# Substitutions in a minibinder designed against 3-alpha-hydroxysteroid dehydrogenase

The target is a bacterial 3-alpha-hydroxysteroid dehydrogenase, an enzyme that interconverts hydroxyl and keto groups on steroids.

Target sequence: MARVERKTAVVTGGAMGMGAATVRRLAAEGANVVIADVNVESAQALAKDLGKAASVERLDVRSEQEWADVVRHAEERFGSVDILVNNAGIADPAPLEEWDTTRLQHTLDVNLIGVFNGIQAVVPAMKRAGGGSIINIGSVGALQGVPRMSGYVVSKWGLRGLTKAAALELGVYGIRVNAVHPGQINSPMTEGVVFDTSNIALGRVGQPDDIARIVLFLASDDSQFVTGSDVAGDGGQSAGQANYQGLPQ

Starting sequence of the 70-residue helical binder: MKVTVEEFKEKVLKLIDKAKERGMDEVETASFAAELFMMLVSPSQTPEEQDEFARLASIEGVRKLIKERQ

Modelled complex:
């Protein structure tokens, strides 16, 4: 079933993890996909698997010029930009007192300003296409605090505000803007690791494709009345205390 | 699960190796994976251990481990 048939998607951080799963899922559902990543070699390996439906662009999301090039090349090759998945991000942990302004700014530049740059870059192309869908990959760290992750948490909470502001402003153009908030998600790098899932209502960590399925829903017309929303893809991790035994009621 | 600082450091070194073997960015990939492991083990650790895990999992911490390796 081709839920995004002939749509063109740009996926940042698309070379690995949730980004790669999103790329594969969108392509499997009929999209042309631009894999935009700083890691061109990994992106090229993925594009080879997908054939003519995929292209590769080097993208540091902090670069306005590289964003302009990515969008222009996507329109030249595929005729439109219909979907943007802002997935690129960094986590850079540190004890609170060891943060400095430069380090905090770097995390904000990638995780928040990079998303703003992407939204700005695609809007003219999405207007030309008659609409679009922008999906910002947040985190459960956008819905709650995480110790030693101050820069990350600030950036992901800020992303929720950006999502809502953009959704309200861009709705008149048929452009929807939503955020997905992954919980604990497995990766090839953590294969075989046993996670404590007592705080996850569904009793397991997620897989990258669990998130890609939500992104596909938000990219498709099935979500045509959904904008400005936060969707937690976390197995219930942020809904409350799944491992709470309860007090007598 | 209780993990010593040295055991956590060894985990980060293995993640660096795994990222290299897979042709991935060693720093960003290992740091991201180490952060996930740090969060998994943190409830069993002292605050001082949690701080050291964060230092080792950071982008700068991973870069330092790569440099010290050879």
């Amino acid at each position: 079933m081709a839920r995004v048939e002939r749509k063109t998607a740009v996926v940042t951080g698309g070379a690995m993890g949730m980004g790669a799963a999103t790329v594969r899922r969108l392509a499997a559902e009929g999209a042309n996909v631009v894999i935009a990543d700083v890691n061109v070699e990994s992106a090229q390996a993925l594009a080879k698997d997908l054939g003519k439906a995929a292209s590769v662009e080097r993208l540091d999301v902090r670069s306005e010029q590289e964003w302009a090039d990515v969008v222009r090349h996507a329109e030249e090759r595929f005729g439109s930009v219909d979907i943007l998945v802002n997935n690129a991000g960094i986590a850079d942990p540190a004890p609170l007192e060891e943060w400095d302004t430069t380090r905090l700014q770097h995390t904000l530049d990638v995780n928040l300003i990079g998303v703003f740059n992407g939204i700005q870059a695609v809007v003219p192309a999405m207007k030309r296409a008659g609409g679009g869908s922008i999906i910002n990959i947040g985190s459960v760290g956008a819905l709650q605090g995480v110790p030693r992750m101050s820069g990350y948490v600030v950036s992901k909470w800020g992303l929720r505000g950006l999502t809502k502001a953009a959704a309200l402003e861009l709705g008149v153009y048929g452009i929807r803007v939503n955020a997905v908030h992954p919980g604990q998600i497995n990766s090839p790098m953590t294969e075989g690791v046993v996670f404590d899932t007592s705080n996850i209502a569904l009793g397991r960590v997620g897989q990258p494709d669990d998130i890609a399925r939500i992104v596909l829903f938000l990219a498709s017309d099935d979500s045509q009345f959904v904008t400005g929303s936060d969707v937690a893809g976390d197995g219930g991790q942020s809904a409350g205390q799944a491992n709470y035994q309860g007090l007598p009621q | 699960m209780k993990v010593t600082v040295e055991e956590f450091k060894e985990k980060v070194l293995k993640l660096i190796d795994k990222a290299k073997e897979r042709g991935m960015d060693e720093v960003e990939t290992a740091s991201f994976a180490a952060e996930l492991f740090m969060m998994l083990v943190s409830p069993s650790q002292t605050p001082e251990e949690q701080d050291e895990f964060a230092r080792l999992a950071s982008i700068e911490g991973v870069r330092k481990l790569i440099k010290e390796r050879q």

The site consists mostly of target loops, notably G89 to P95, V146 to M149 and P188 to D196. These present nonpolar side chains and backbone groups, interspersed with charged residues.

All structures here are computed models, and every effect on binding is a prediction drawn from them, with nothing measured. Each variant is made from, and compared with, the best design so far, called the current lead. The first lead is the starting design, which cannot be placed reliably on the target.

## P47I+I59N

P47I+I59N is predicted to impair binding. The binder exchanges a helix 3 proline for a branched hydrophobic residue, and a helix 4 isoleucine for a polar amide. Neither design has a dependable pose, so contacts cannot explain the difference. The starting design remains the current lead.

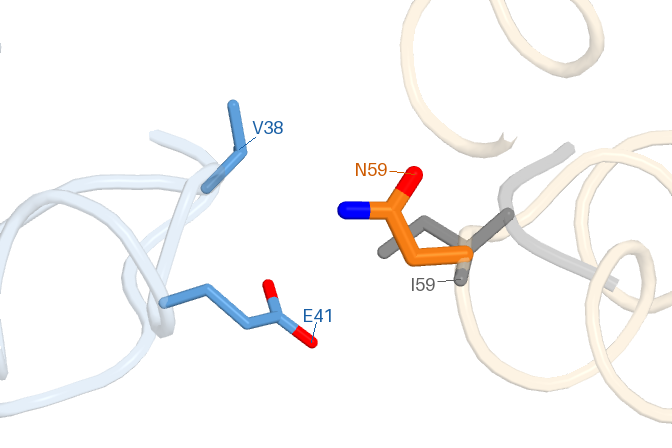
Binder substitution I59N near target V38 and E41, with the old binder laid onto the new pose, the old side chain gray, the new one orange and target residues blue. Throughout, dashed lines are the polar contacts of just the one model drawn; the text goes by what most predictions agree on, which may be fewer bonds.

## L36Q

Binding is predicted to improve after L36Q. The binder now adopts a credible pose, in which the helix 2 glutamine grazes target I185 and T190. Such light contact hardly explains the gain, although an amide may suit a partly exposed position better than leucine does. This variant becomes the current lead.

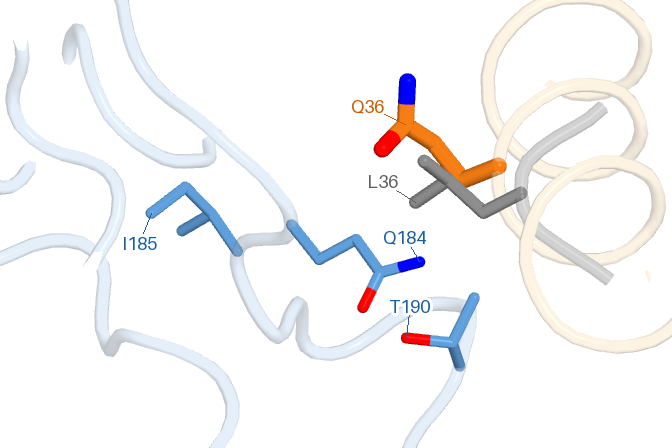
Binder substitution L36Q with target Q184, I185 and T190.

## L15V+E35K

One would expect L15V+E35K to bind far more weakly than the current lead. Beforehand, binder L15 in helix 1 rests against target M189, and binder E35 in helix 2 against target A91, P93 and M149. Afterwards, no reliable pose remains. The shorter valine, the reversed charge or both could be responsible, and neither is kept.

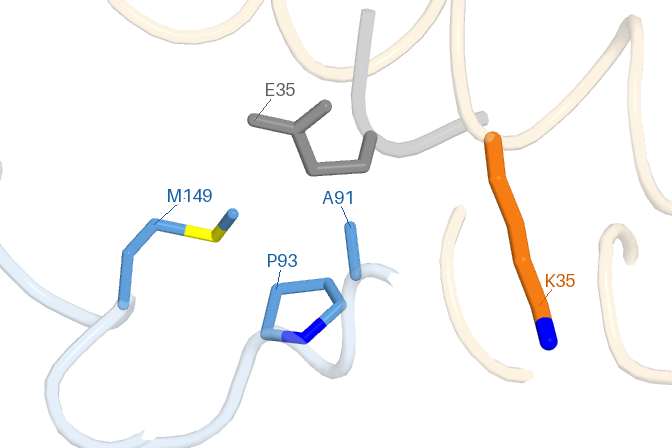
Binder substitution E35K with target A91, P93 and M149.

## P47E

P47E is predicted to make no real difference to binding. The helix 3 proline only brushes target R148, whereas glutamate forms a salt bridge with it. Elsewhere, binder T29 loses contact with target M189. That loss, or the cost of taking water from two charged groups, may offset the new pairing. The current lead stands.

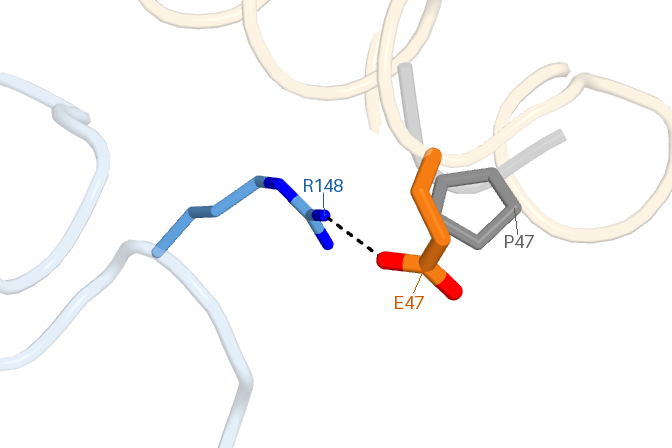
Binder substitution P47E beside target R148.

## E35W

Modelled binding remains comparable after E35W. Of the glutamate's target partners, A91, P93 and M149, tryptophan retains only M149, while binder F32 picks up target A91. A backbone hydrogen bond to target N39 also passes from binder D25 to G23. The large ring seems to redistribute contacts without net benefit, and it is not adopted.

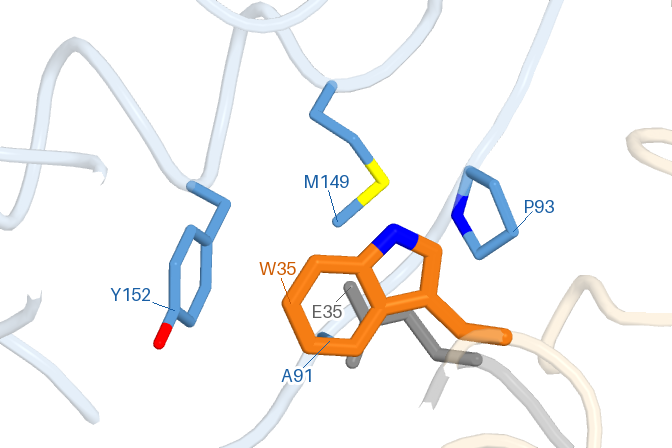
Binder substitution E35W with target A91, P93, M149 and Y152.

## K14R+E35S

K14R+E35S is expected to bind much more tightly than the current lead. Binder position 14, in helix 1, makes no persistent target contact as either residue. Serine at 35 keeps target P93 and M149 but gives up A91. Binder S31 now hydrogen bonds to the backbone of that alanine, binder F32 packs against it, and binder M24 reaches target A15.

A small residue at 35 plausibly lets helix 2 settle against the target loop, as glutamate, lysine and tryptophan may not. No variant separates its effect from that of K14R, however, and both are carried forward.

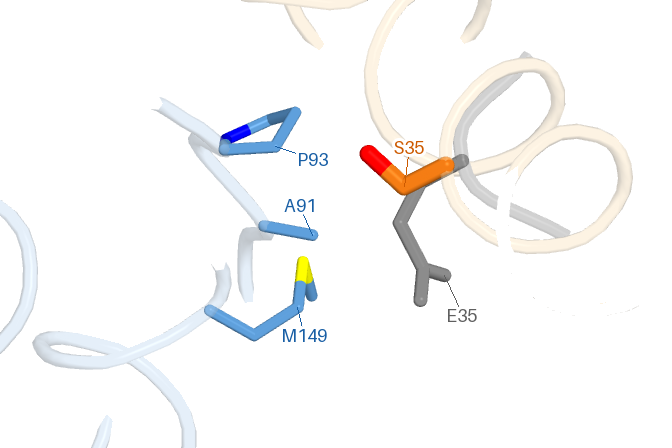
Binder substitution E35S with target A91, P93 and M149.

## L15M+L40S

L15M+L40S is predicted to improve binding. At binder position 15, leucine's packing against target M189 gives way to glancing contacts with M189, T190 and V193. At position 40 in helix 2, serine preserves the contact with target F195 and adds a hydrogen bond to the backbone of target D196, which a leucine side chain cannot make. This bond is a reasonable explanation, though the methionine may also contribute. Both substitutions join the current lead.

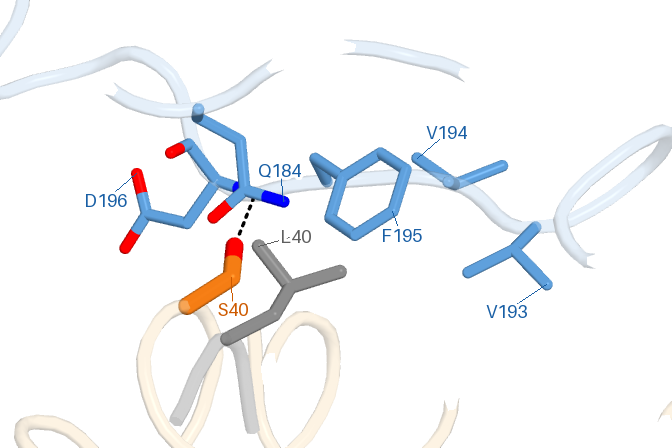
Binder substitution L40S with target Q184 and V193 to D196.

## A19I

Predicted binding deteriorates sharply after A19I. In helix 1, alanine scarcely meets target M189, while isoleucine presses against it and the pose shifts. Binder M1 loses target V194, binder M24 and D25 lose target N39, and binder E28 approaches the similarly charged target D37. The added bulk appears to displace the binder, at a cost that new packing elsewhere does not repay. Alanine stays.

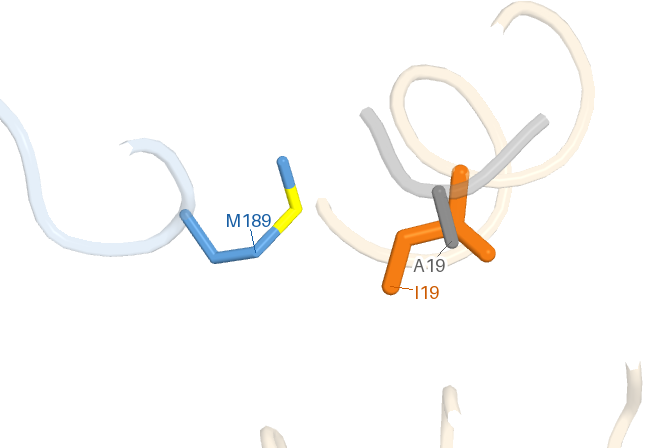
Binder substitution A19I beside target M189.

## Q50D

One would expect Q50D to bind far more weakly than the current lead. The helix 3 glutamine lies against target R148 and hydrogen bonds to it. Aspartate keeps the packing and forms a salt bridge, but the binder moves: its M1, R22 and M24 lose target V194, M189 and N39, respectively, and its E28 again nears target D37. The shorter side chain may pair with the arginine only in a poorer overall arrangement. Glutamine is retained.

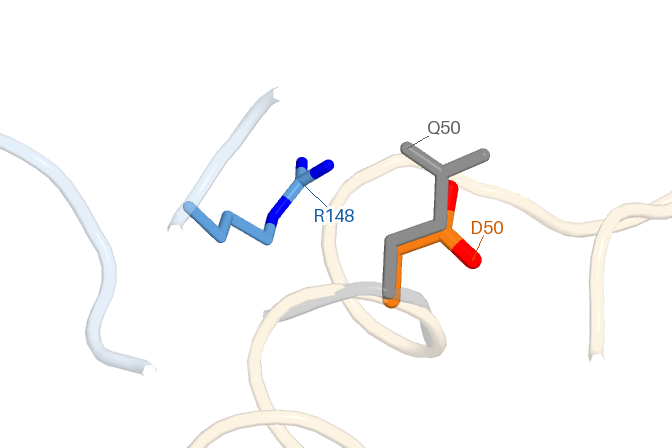
Binder substitution Q50D beside target R148.

## S31N+S40N

S31N+S40N is predicted to impair binding severely. In helix 2, binder N31 keeps serine's hydrogen bond to the target A91 backbone, adds one to G89 and packs against I90. Binder N40, however, loses both target F195 and D196. The pose changes, and binder R22 parts from target S42 and P188. One or both positions may lack room for asparagine in the original pose, and both serines are kept.

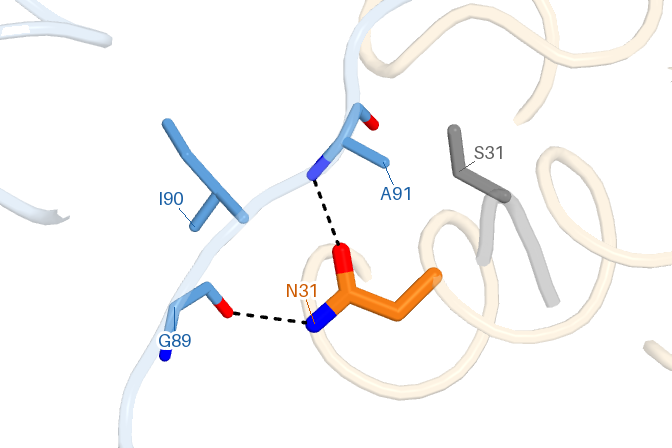
Binder substitution S31N with target G89, I90 and A91, the old binder laid onto the new pose.

## M1W+K18G

Computed binding deteriorates after M1W+K18G. The binder's terminal methionine contacts target V194, whereas tryptophan finds no stable partner. In helix 1, lysine lies against target M189, which glycine hardly reaches. The binder shifts, and its M24 and D25 give up target N39 to its R22 and G23. Lost packing at either position could account for the decline, as could glycine's tendency to loosen helices. The pair is discarded.

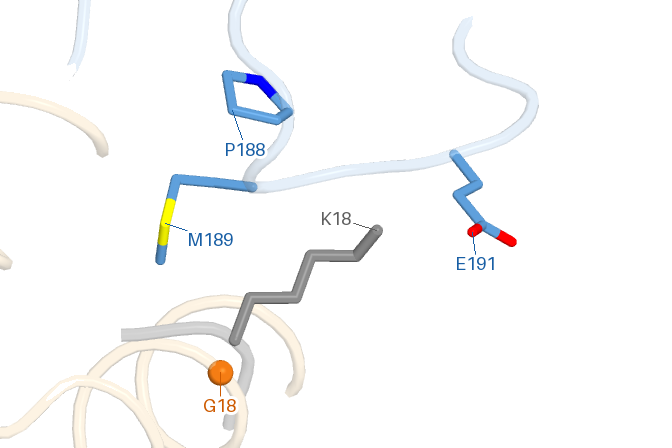
Binder substitution K18G with target P188, M189 and E191.

## S58M

S58M is expected to bind more weakly than the current lead. Serine in this binder loop touches target P93, and methionine extends the contact to target A94 and R103. The contacts do not explain the decline, although placing a long nonpolar chain beside a charged residue may bring little benefit. Serine stays.

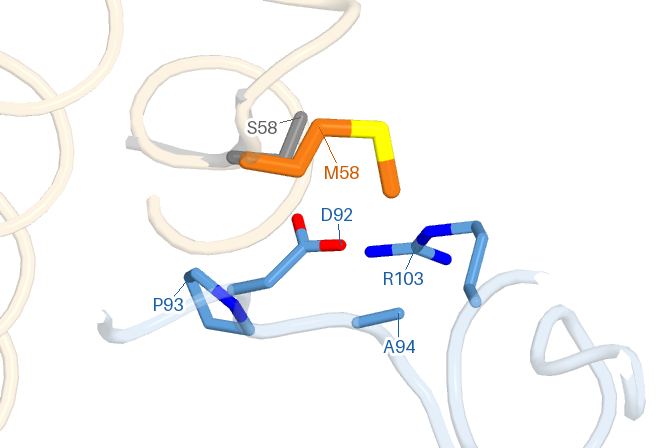
Binder substitution S58M with target D92, P93, A94 and R103.

## M15Y+A54G

M15Y+A54G is predicted to weaken binding greatly. Tyrosine at binder position 15 meets target M189 more fully than methionine does. In helix 3, alanine nestles against target P93, A94 and R148, while glycine retains only a faint contact with P93. The pose moves, and binder R22 loses target P188 and M189. Removing a well-placed methyl group, crowding helix 1 or both may be the cause. Neither substitution is kept.

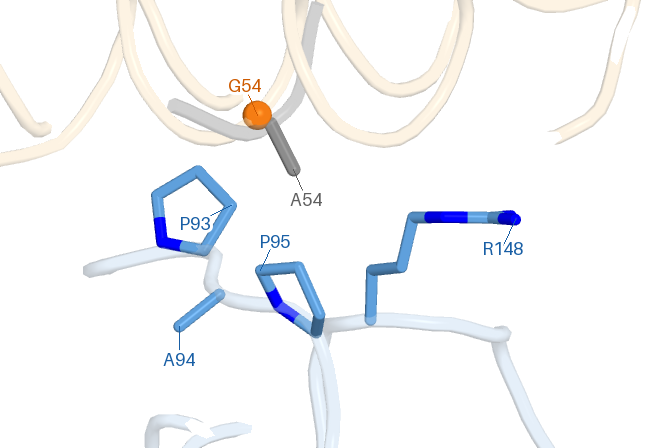
Binder substitution A54G with target P93, A94, P95 and R148.

## M1K+D51V

Predicted binding remains comparable after M1K+D51V. Lysine at the binder's terminus loses target V194, and valine in helix 3 keeps target P95 but forfeits aspartate's salt bridge with target R148. Binder A54 and R55 also lose some packing, while binder Q36 gains a backbone hydrogen bond to target Q184. The lost contacts seem dispensable, unless this bond compensates for them. The current lead is unchanged.

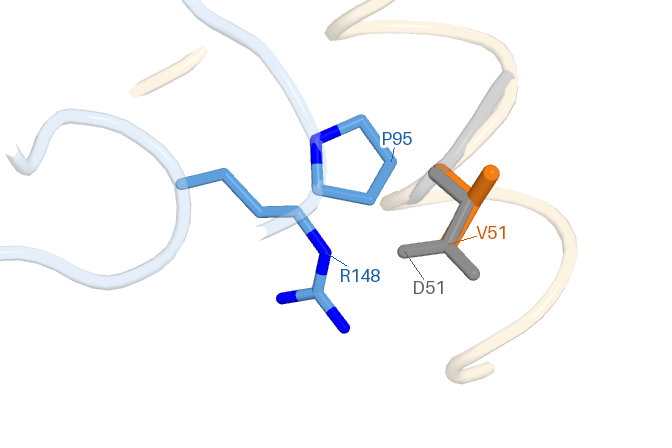
Binder substitution D51V with target P95 and R148.

## M24Y

One would expect M24Y to bind about as tightly as the current lead. Methionine in this binder loop contacts target A15, M16 and N39, whereas tyrosine contacts target M16, S42 and M189. Binder R22 meanwhile loses target S42 and M189, so the ring appears largely to take over a neighbour's partners. The substitution is not carried forward.

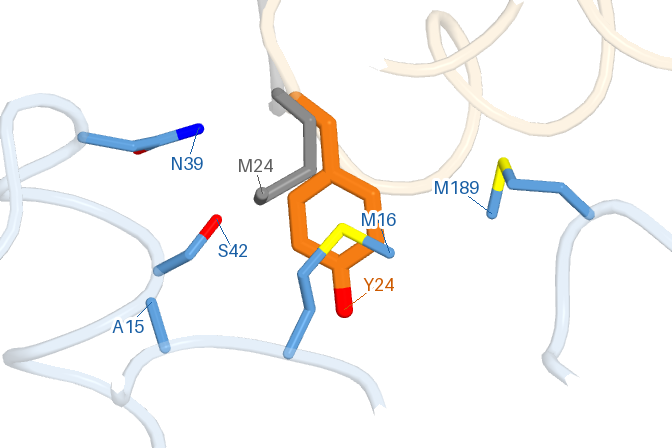
Binder substitution M24Y with target A15, M16, N39, S42 and M189.

## E28Y

E28Y is predicted to have little effect on binding. Both side chains reach from helix 2 to target I90, and tyrosine adds a hydrogen bond to target H106. The shared packing may be what matters, since a new hydrogen bond often merely replaces one made with water. Glutamate is retained.

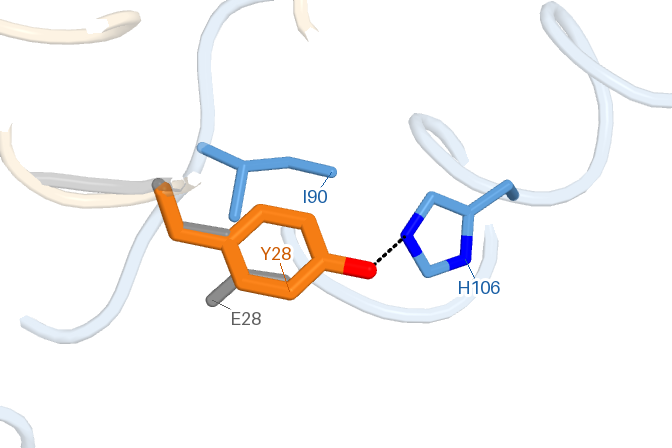
Binder substitution E28Y with target I90 and H106.

## A54T+S58Y

Modelled binding deteriorates greatly after A54T+S58Y. Threonine adds target P95 to alanine's contacts, and tyrosine touches target P93 as serine does. Elsewhere, binder D25, E28 and D51 lose their contacts with target N39, I90 and P95, respectively. Extra bulk around target P93 may prevent close seating, which would agree with S58M, but the two effects cannot be separated. The pair is not adopted.

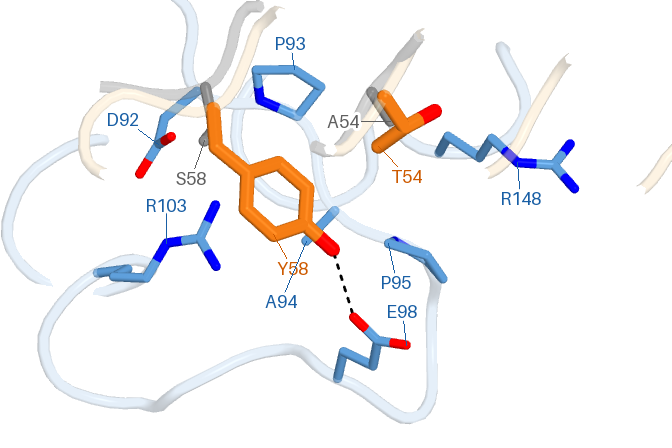
Binder substitutions A54T+S58Y with target D92 to P95, E98, R103 and R148.

## The final design

The best design overall is K14R+L15M+E35S+L36Q+L40S. It is predicted to bind far better than the starting design, and its interface is modelled with confidence.

Final sequence: MKVTVEEFKEKVLRMIDKAKERGMDEVETASFAASQFMMSVSPSQTPEEQDEFARLASIEGVRKLIKERQ

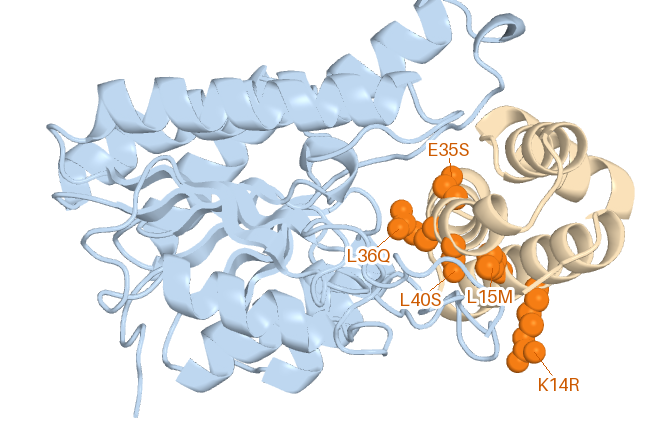
The whole final complex, with the target pale blue, the binder pale orange and side chains that differ from the start as orange spheres.

## What the predictions favor

The predictions favor nonpolar packing across the target's loops. Binder E28 and F32 cover target I90, binder M38 and M39 meet target M149, and binder F37 lies against target V193 and F195. Binder K18, R22, T29 and A33 surround target M189. Among the polar contacts, glutamine at binder position 50 is strongly preferred to aspartate opposite target R148, while salt bridges to that arginine show no clear benefit.

Small side chains appear best where the binder approaches the loops closely: serine at 31 and 40, bonding to the backbone of target A91 and D196; serine at 35 and 58 and alanine at 54, around target P93; and alanine at 19, beside target M189. Several of these preferences rest on paired substitutions and remain tentative. Glutamine is favored over leucine at binder position 36, while positions 24 and 28 tolerate tyrosine.

The models argue against added bulk at the small positions and, less certainly, against glycine at binder positions 18 and 54. Above all, they disfavor gaining a local contact at the price of moving the whole binder, since every variant with a shifted pose is predicted to bind more weakly.